# Reading a minibinder's interface with a FimD/PapC domain

The target is a FimD/PapC C-terminal domain-containing protein from Enterobacter agglomerans. Its site consists mostly of β-strands, with adjoining loops, and mixes hydrophobic and charged side chains.

Target sequence: MPTAGAIIPVKFKIRVGAKAIITLLQPDSTKVPFGSVVRISSDSGNEGIVDNDGKVYMSGLPPEGNLTVIGKTQSLKCPYHLIKNDEAHGLNFFTAKCK

Starting sequence of the 69-residue minibinder: SYEYYEKEYEFYKNGKMILRFVFESDDYISGVLYLYEDNKLKYAIFISDYKEVTIEYLFEILREKGFIN

The predicted pose of the binder on its target:
């Protein structure tokens, strides 16, 4: 049970598009660093944060487009194209190499 | 592409966020749980599970990660 100071606000957002766990590779094929912010390039309000394995959860993905990785020194552009997905419960898994 | 509702739960302790859970759920949970210590991200945990999202479910994860006892 929560104790003093804990507050749990609930927010709702309607999403249209795919859900995915995406492995992001830098141009040198190393993984994008932990804590990097990733944005759908056409939707500045749709962001995720990269885990310790170079992976990010994104929702509302168009069938193809670009992700933007907001780095400390520079941003990366990561093109992707979703191939027909039959993953369980609509969760896609793919890799995108950034430029 | 399908339309769905994405939810966000946030847990605060002493005015500092310790958990942010961004997810979609129907009969199955798909989402990500972000855990923070001292305003710094410590974990990003992907959730893909048949469990319903409840306060007790989130506390179980917090307890396993040592954020509460």
């Amino acid at each position: 049970m929560p104790t003093a100071g804990a507050i749990i606000p609930v927010k709702f957002k309607i999403r249209v598009g795919a859900k995915a766990i995406i492995t992001l590779l830098q141009p040198d094929s190393t993984k994008v660093p932990f804590g990097s912010v990733v944005r759908i390039s056409s939707d500045s309000g749709n962001e995720g944060i990269v885990d310790n394995d170079g992976k990010v959860y994104m929702s509302g993905l168009p069938p193809e487009g670009n992700l933007t990785v907001i780095g400390k020194t520079q941003s990366l552009k990561c093109p992707y194209h979703l191939i027909k997905n039959d993953e369980a419960h609509g969760l896609n898994f793919f890799t995108a190499k950034c430029k | 592409s399908y339309e769905y509702y994405e939810k966000e739960y946030e847990f605060y302790k002493n005015g500092k966020m310790i958990l942010r859970f961004v997810f979609e759920s129907d009969d199955y949970i798909s989402g990500v749980l972000y855990l923070y210590e001292d305003n710094k991200l410590k974990y990003a945990i992907f959730i893909s599970d048949y469990k319903e999202v409840t306060i007790e479910y989130l506390f179980e994860i917090l307890r396993e990660k040592g954020f509460i006892n």

All structures and outcomes here come from comparing computed predictions, not from measurement. Each candidate alters the baseline, meaning the best binder so far, and is judged against it.

## Candidate 1

Binder Tyr12, in strand 1, only grazes target Gly5 and Ala6. Is the interaction with the target likely to be reinforced by Tyr12→Leu?

Result: No, it is likely undermined. Leucine brushes target Ala4 and Gly5, while binder Glu3, Tyr4 and Ser30 lose contacts elsewhere. The faint local contacts do not explain the decline. Tyr12 stays.

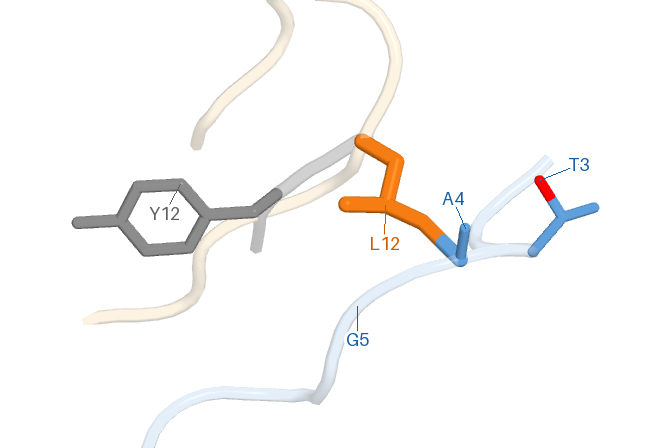
Tyr12→Leu, with the old binder overlaid on the new pose: old side chain gray, new one orange, and target Thr3, Ala4 and Gly5 blue. The close-ups each come from a single predicted structure, whose polar contacts are dashed; the text follows the consensus of the predictions, so the two can differ.

## Candidate 2

Binder Glu6, in strand 1, pairs its backbone with target Lys13, forms a salt bridge with target Arg15 and hydrogen-bonds to target Ser59. Would Glu6→Asp hurt how this binder sticks to the target?

Result: Yes, it is predicted to hurt badly, and no reliable bound arrangement emerges. Aspartate keeps the charge but is one carbon shorter, so reach probably matters here. Glu6 stays.

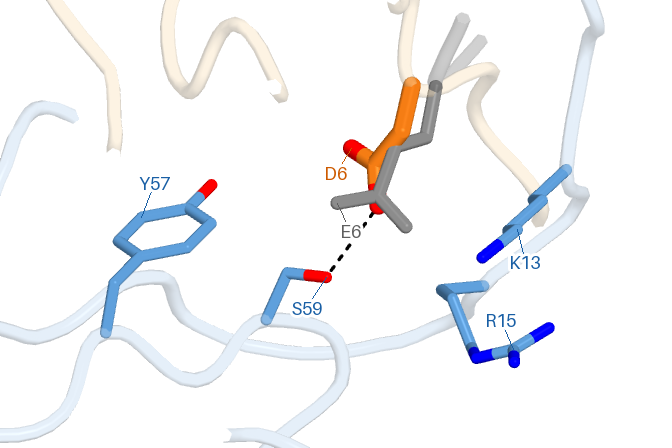
Glu6→Asp beside target Lys13, Arg15, Tyr57 and Ser59.

## Candidate 3

Binder Glu10, in strand 1, skims target Ile7 and Ile8, while binder Ser30, in strand 3, has a backbone hydrogen bond with target Tyr57. Is binding to the target diminished in the variant with Glu10→Arg and Ser30→Asp?

Result: No; predicted binding is enhanced, and both changes enter the baseline. Arg10 pairs its backbone with target Ile8, though it lies near the similarly charged target Lys11. Asp30 keeps the backbone bond and, on the target, adds a salt bridge to Lys19, a hydrogen bond to His89 and packing against Lys19 and Leu91. The new charge pair plausibly helps, but neither change is tested alone.

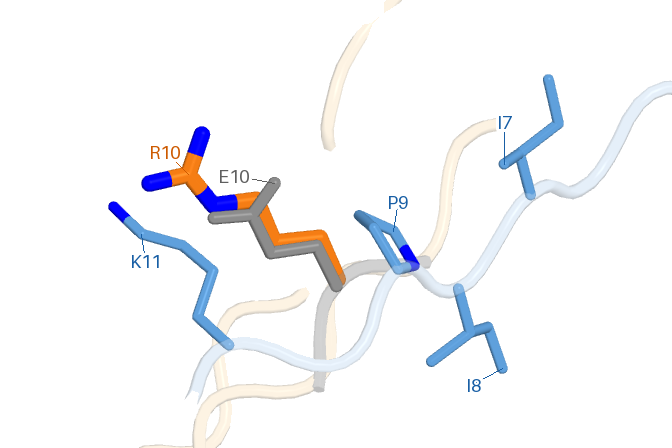
Glu10→Arg near target Ile7, Ile8, Pro9 and Lys11.

## Candidate 4

Binder Tyr28, in a loop, rests against target His89 and hydrogen-bonds to its backbone. Predict the direction in which Tyr28→Asp shifts affinity for the target.

Result: Downward; affinity likely drops steeply, and the binder cannot be placed with confidence. Aspartate presumably lacks the surface and length to replace the ring and its hydroxyl. Tyr28 stays.

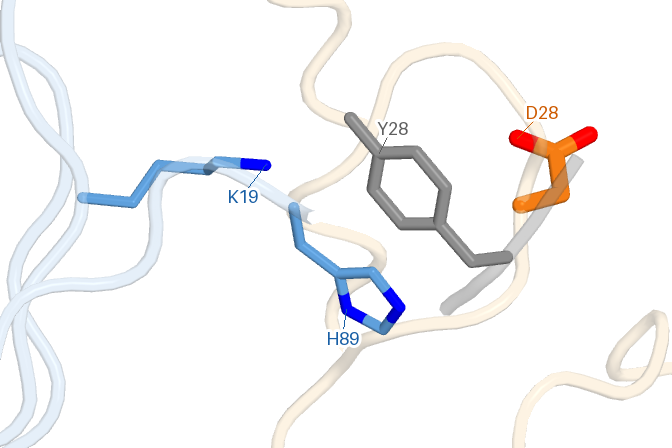
Tyr28→Asp, overlaid on the earlier design's pose, with target Lys19 and His89.

## Candidate 5

Binder Leu41, in strand 4, lies against target Phe34. Is the interaction likely to be reinforced by Leu41→Ile?

Result: No, it is likely undermined severely, with no trustworthy model of the complex. Isoleucine is also hydrophobic but branches nearer the backbone, which suggests that shape matters here. Leu41 stays.

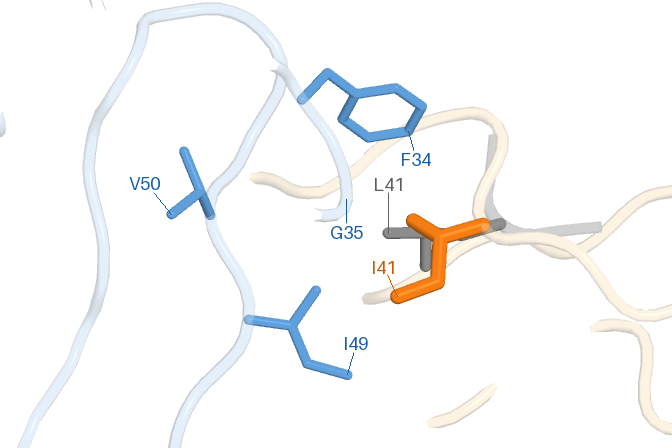
Leu41→Ile among target Phe34, Gly35, Ile49 and Val50.

## Candidate 6

Binder Ser48, in strand 4, hydrogen-bonds to target His89. Would Ser48→Ile hurt how the binder sticks?

Result: No, it should actually help, and Ile48 joins the baseline. It nestles against target Ile21, Leu91 and Phe93. Covering this hydrophobic patch apparently outweighs losing the serine's hydrogen bond and some contacts made by binder Asp30 and Tyr50.

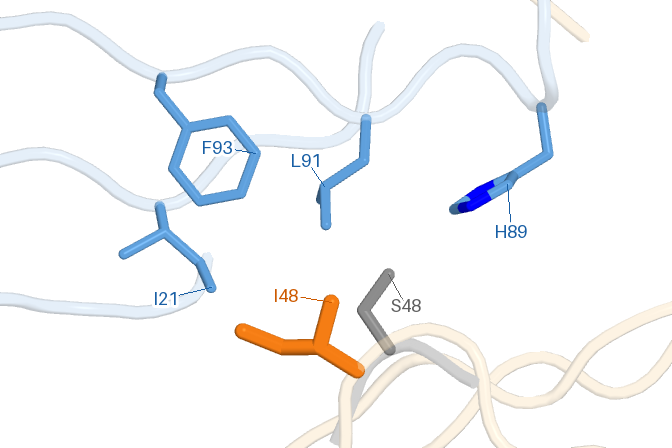
Ser48→Ile with target Ile21, His89, Leu91 and Phe93.

## Candidate 7

Binder Glu6 still engages target Lys13, Arg15 and Ser59. Is binding diminished in the Glu6→Lys variant?

Result: Yes, predicted binding is greatly diminished. The lysine instead meets target Phe12, Ile14 and Asn46, and binder Tyr4 loses its backbone pairing with target Arg15. A positive charge is probably repelled by that arginine, disturbing the paired strands. Glu6 stays.

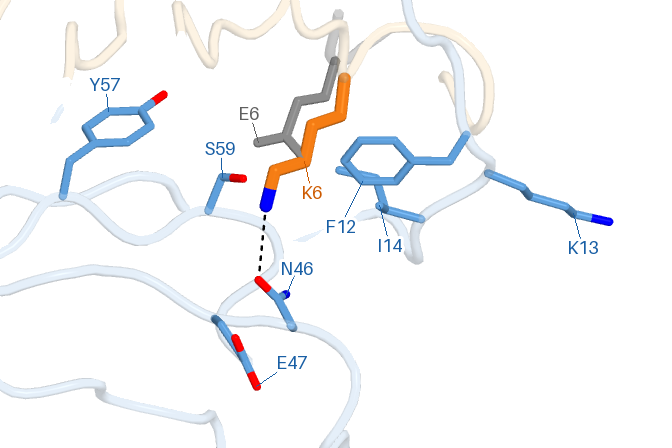
Glu6→Lys amid target residues including Phe12, Lys13, Ile14, Asn46 and Ser59.

## Candidate 8

Binder Tyr9, in strand 1, sits against target Pro9. Predict the direction in which Tyr9→Trp shifts affinity.

Result: Neither direction; affinity is likely about the same. Tryptophan reaches target Val10 as well as Pro9. Binder Asp30 and Phe59 gain contacts, while binder Ile55 leaves target Ile7. The larger ring seems to offer no net benefit, and Tyr9 stays.

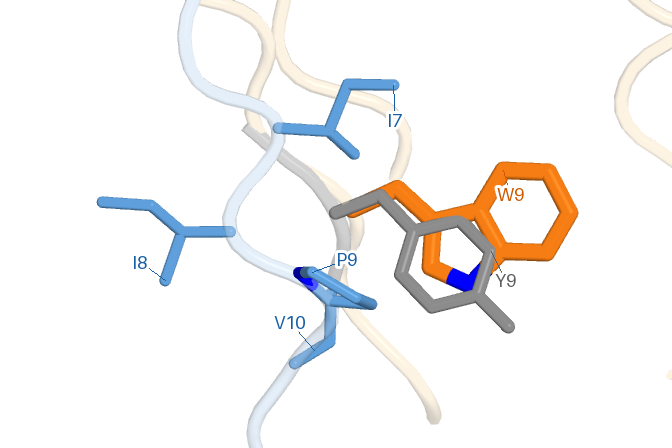
Tyr9→Trp alongside target Ile7, Ile8, Pro9 and Val10.

## Candidate 9

Binder Phe11, in strand 1, covers target Gly5, Ala6 and Ile7. Is the interaction likely to be reinforced by Phe11→Ser?

Result: No, it is likely much weakened. Serine still touches target Ile7 and hydrogen-bonds to the backbone of target Ala6, and binder Tyr12 and Lys13 gain contacts. However, binder Ile55 parts from target Ile7. The gains apparently cannot replace the ring's broad hydrophobic surface. Phe11 stays.

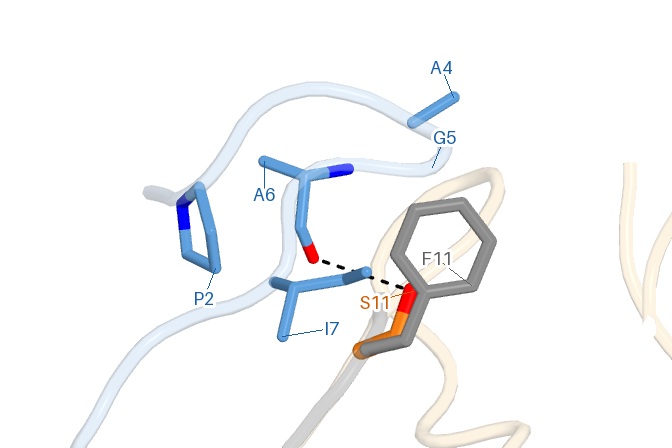
Phe11→Ser near target Pro2, Ala4, Gly5, Ala6 and Ile7.

## Candidate 10

Binder Ala44, in strand 4, touches target Asp51. Would Ala44→Val hurt the binder's hold on the target?

Result: No, it is expected to help, and Val44 is carried forward. Valine keeps the existing contact and also reaches target Phe34, probably filling space beside the ring that alanine leaves open.

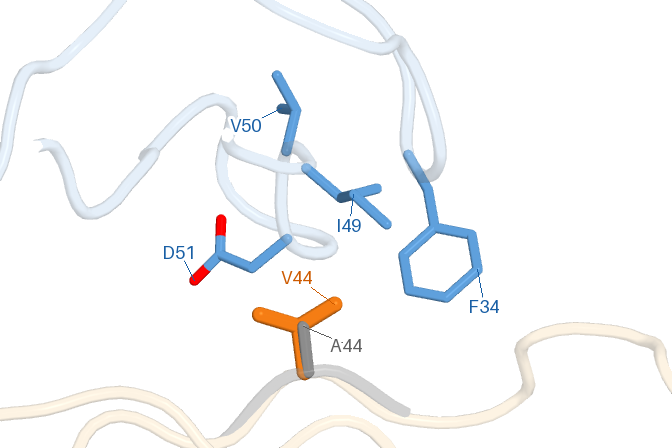
Ala44→Val beside target Phe34, Ile49, Val50 and Asp51.

## Candidate 11

Binder Lys42, in strand 4, makes only glancing contact with target Phe34. Is binding diminished in the Lys42→Arg variant?

Result: No, modelled binding is essentially unchanged. Arginine touches the same ring just as lightly, so exchanging positive side chains here seems to matter little. Lys42 stays.

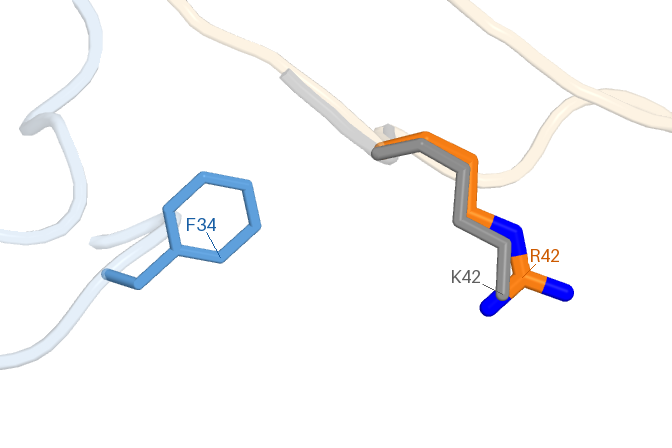
Lys42→Arg with target Phe34.

## Candidate 12

Binder Tyr34, in strand 3, leans on target Ile49 and hydrogen-bonds to its backbone. Predict the direction in which Tyr34→Ile shifts affinity.

Result: Downward; affinity likely drops sharply. Isoleucine still meets target Ile49, and binder Leu41 gains contact with target Gly35, but the hydrogen bond is gone. Tyrosine's hydroxyl, and the ring that positions it, probably account for the difference. Tyr34 stays.

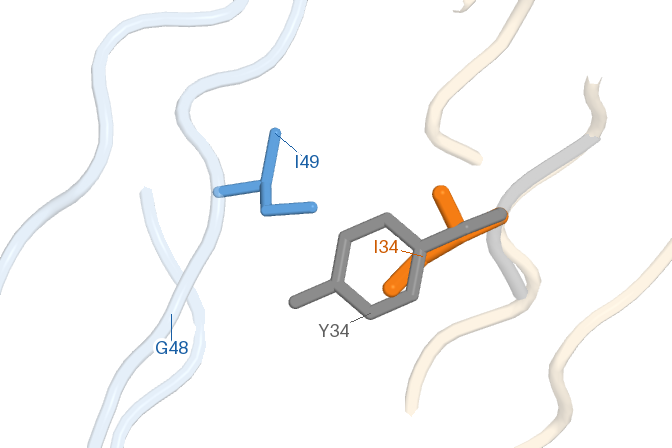
Tyr34→Ile next to target Gly48 and Ile49.

## Candidate 13

Binder Ile68, in a loop near the chain's end, has no lasting contact with the target. Is the interaction likely to be reinforced by Ile68→Lys?

Result: No, it is likely left as is. Lysine finds no steady partner either, as expected for a position outside the interface. Ile68 stays.

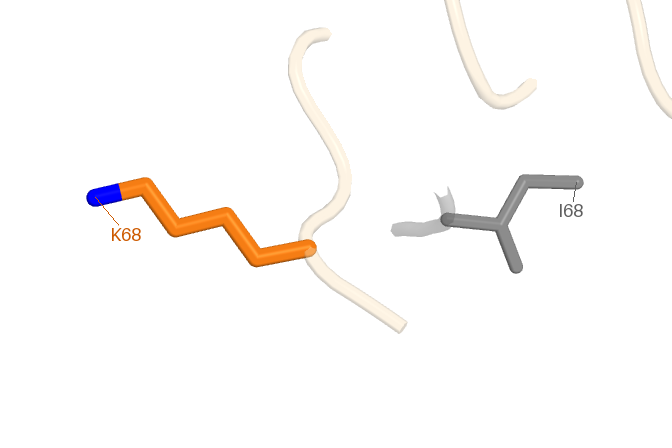
Ile68→Lys, with the old binder overlaid on the new pose and no target residue near enough to draw.

## Candidate 14

Binder Asp30 forms a salt bridge with target Lys19 and touches target Leu91. Binder Phe46, in strand 4, sits among target Ile21, Asp51, Lys55, Val56 and Tyr57. Would Asp30→Glu with Phe46→Ile hurt how the binder sticks?

Result: Yes, the pair is predicted to hurt greatly and is dropped. Glu30 keeps those contacts and adds packing and a hydrogen bond with target Tyr57, while Ile46 misses target Asp51. Binder Ile48 loses target Ile21 and Phe93, and binder Tyr34 loses its hydrogen bond. Removing the ring may loosen the surrounding packing, though the two changes cannot be separated.

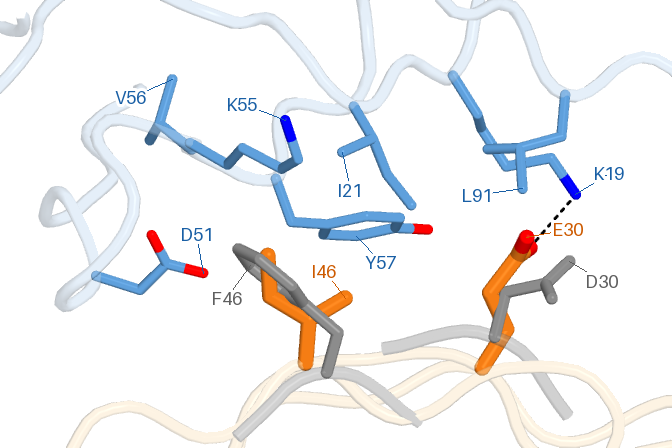
Phe46→Ile and Asp30→Glu with target Lys19, Ile21, Asp51, Lys55, Val56, Tyr57 and Leu91.

## Candidate 15

Binder Leu41 now contacts target Phe34 and Ile49, and binder Val44 contacts target Phe34 and Asp51. Is binding diminished in the variant with Leu41→Thr and Val44→Ile?

Result: Yes, computed binding is diminished, and neither change is kept. Thr41 only grazes leucine's former partners, while Ile44 adds target Ile49. Poorer packing at binder position 41 would fit candidate 5, since threonine also branches near the backbone, but either change could contribute.

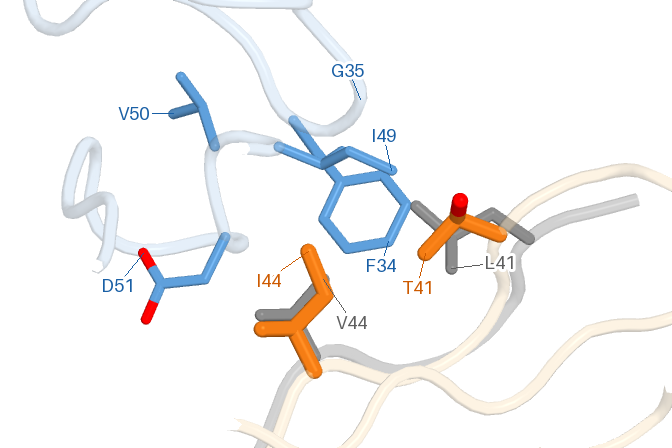
Val44→Ile and Leu41→Thr among target Phe34, Gly35, Ile49, Val50 and Asp51.

## Candidate 16

Binder Glu6 bonds with target Lys13, Arg15 and Ser59. The binder's own Lys13, also in strand 1, brushes target Ala4 and Gly5. Predict the direction in which Glu6→Met with Lys13→Tyr shifts affinity.

Result: Downward; affinity likely drops, and the baseline stands. Met6 preserves the backbone pairing and lies against target Arg15, Tyr57 and Ser59, without the salt bridge or side-chain hydrogen bond. Tyr13 scarcely reaches target Thr3. Losing glutamate's polar contacts is a plausible cause, although this pair does not isolate it.

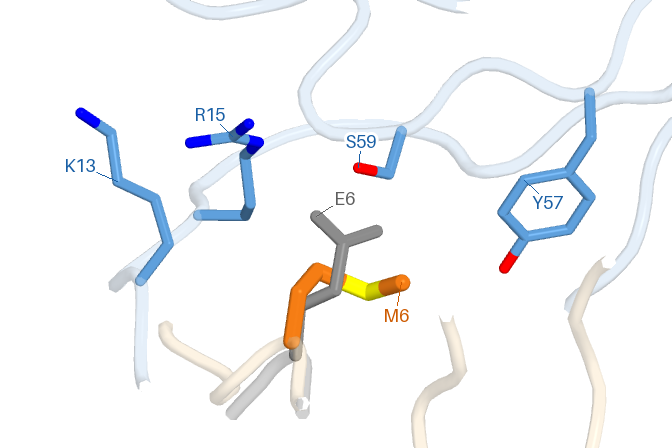
Glu6→Met beside target Lys13, Arg15, Tyr57 and Ser59.

## Candidate 17

In strand 1, binder Tyr5 rests on target Ile14, and binder Arg10 lies near target Lys11. Is the interaction likely to be reinforced by Tyr5→Ile with Arg10→Ile?

Result: No, it is likely left much as it is. Ile5 settles against target Phe12, and Ile10 skims target Ile8 and Pro9, ending the close approach of like charges. Both positions may be tolerant, or the effects may cancel. Neither change is kept.

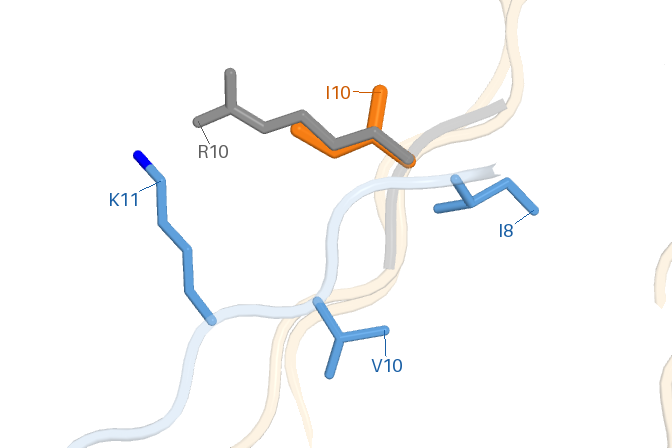
Arg10→Ile near target Ile8, Val10 and Lys11.

## Candidate 18

Binder Val32, in strand 3, presses against target Tyr57, while binder Ile68 has no steady target partner. Would Val32→Glu with Ile68→Phe hurt how the binder sticks?

Result: Yes, a large loss is predicted, and the baseline stands. Glu32 still meets target Tyr57, and Phe68 reaches target Pro2. Despite gains elsewhere, binder Glu3 loses target Val16, and binder Tyr4 loses target Ser59 and Gly60. Burying a charge against an aromatic ring may be costly, but Phe68 could share responsibility.

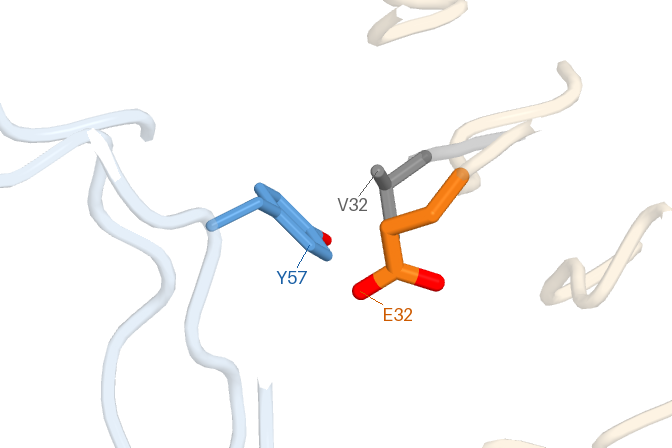
Val32→Glu with target Tyr57.

## The resulting design

The best design overall is candidate 10, which carries Glu10→Arg, Ser30→Asp, Ala44→Val and Ser48→Ile. It is predicted to bind far better than the start, and its interface is modelled with confidence.

Final sequence: SYEYYEKEYRFYKNGKMILRFVFESDDYIDGVLYLYEDNKLKYVIFIIDYKEVTIEYLFEILREKGFIN

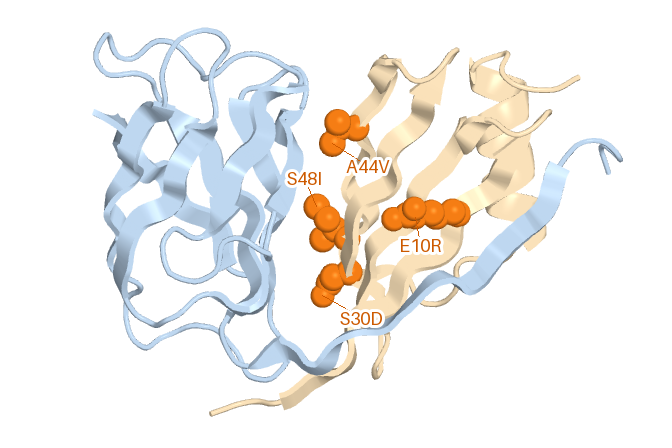
The whole final complex, with the target pale blue, the binder pale orange and side chains that differ from the start as orange spheres.

## What this target wants from a binder

The predictions favor a strand that pairs with the target's backbone, here through binder Tyr4, Glu6 and Glu8 opposite target Arg15, Lys13 and Lys11. Binder position 6 does best with glutamate, apparently for both its reach and its charge, and position 11 with a large hydrophobic ring.

They also favor closely fitted nonpolar side chains across the binder's sheet: Leu41 and Val44 against target Phe34, and Ile48 on target Ile21, Leu91 and Phe93. Binder Tyr28 and Tyr34 offer both packing and hydrogen bonding, at target His89 and Ile49 respectively. Paired changes give less direct support to binder Val32 and Phe46 around target Tyr57, and to binder Asp30 opposite target Lys19.

On the binder, the predictions argue against shortening Glu6 or reversing its charge, replacing the rings at positions 11, 28 and 34 with smaller side chains, and branching near the backbone at position 41. A charge at position 32 is also suspect. The peripheral positions 42 and 68 tolerate positive side chains without gain, but binder Tyr12 shows that faint contact does not always make a residue safe to replace.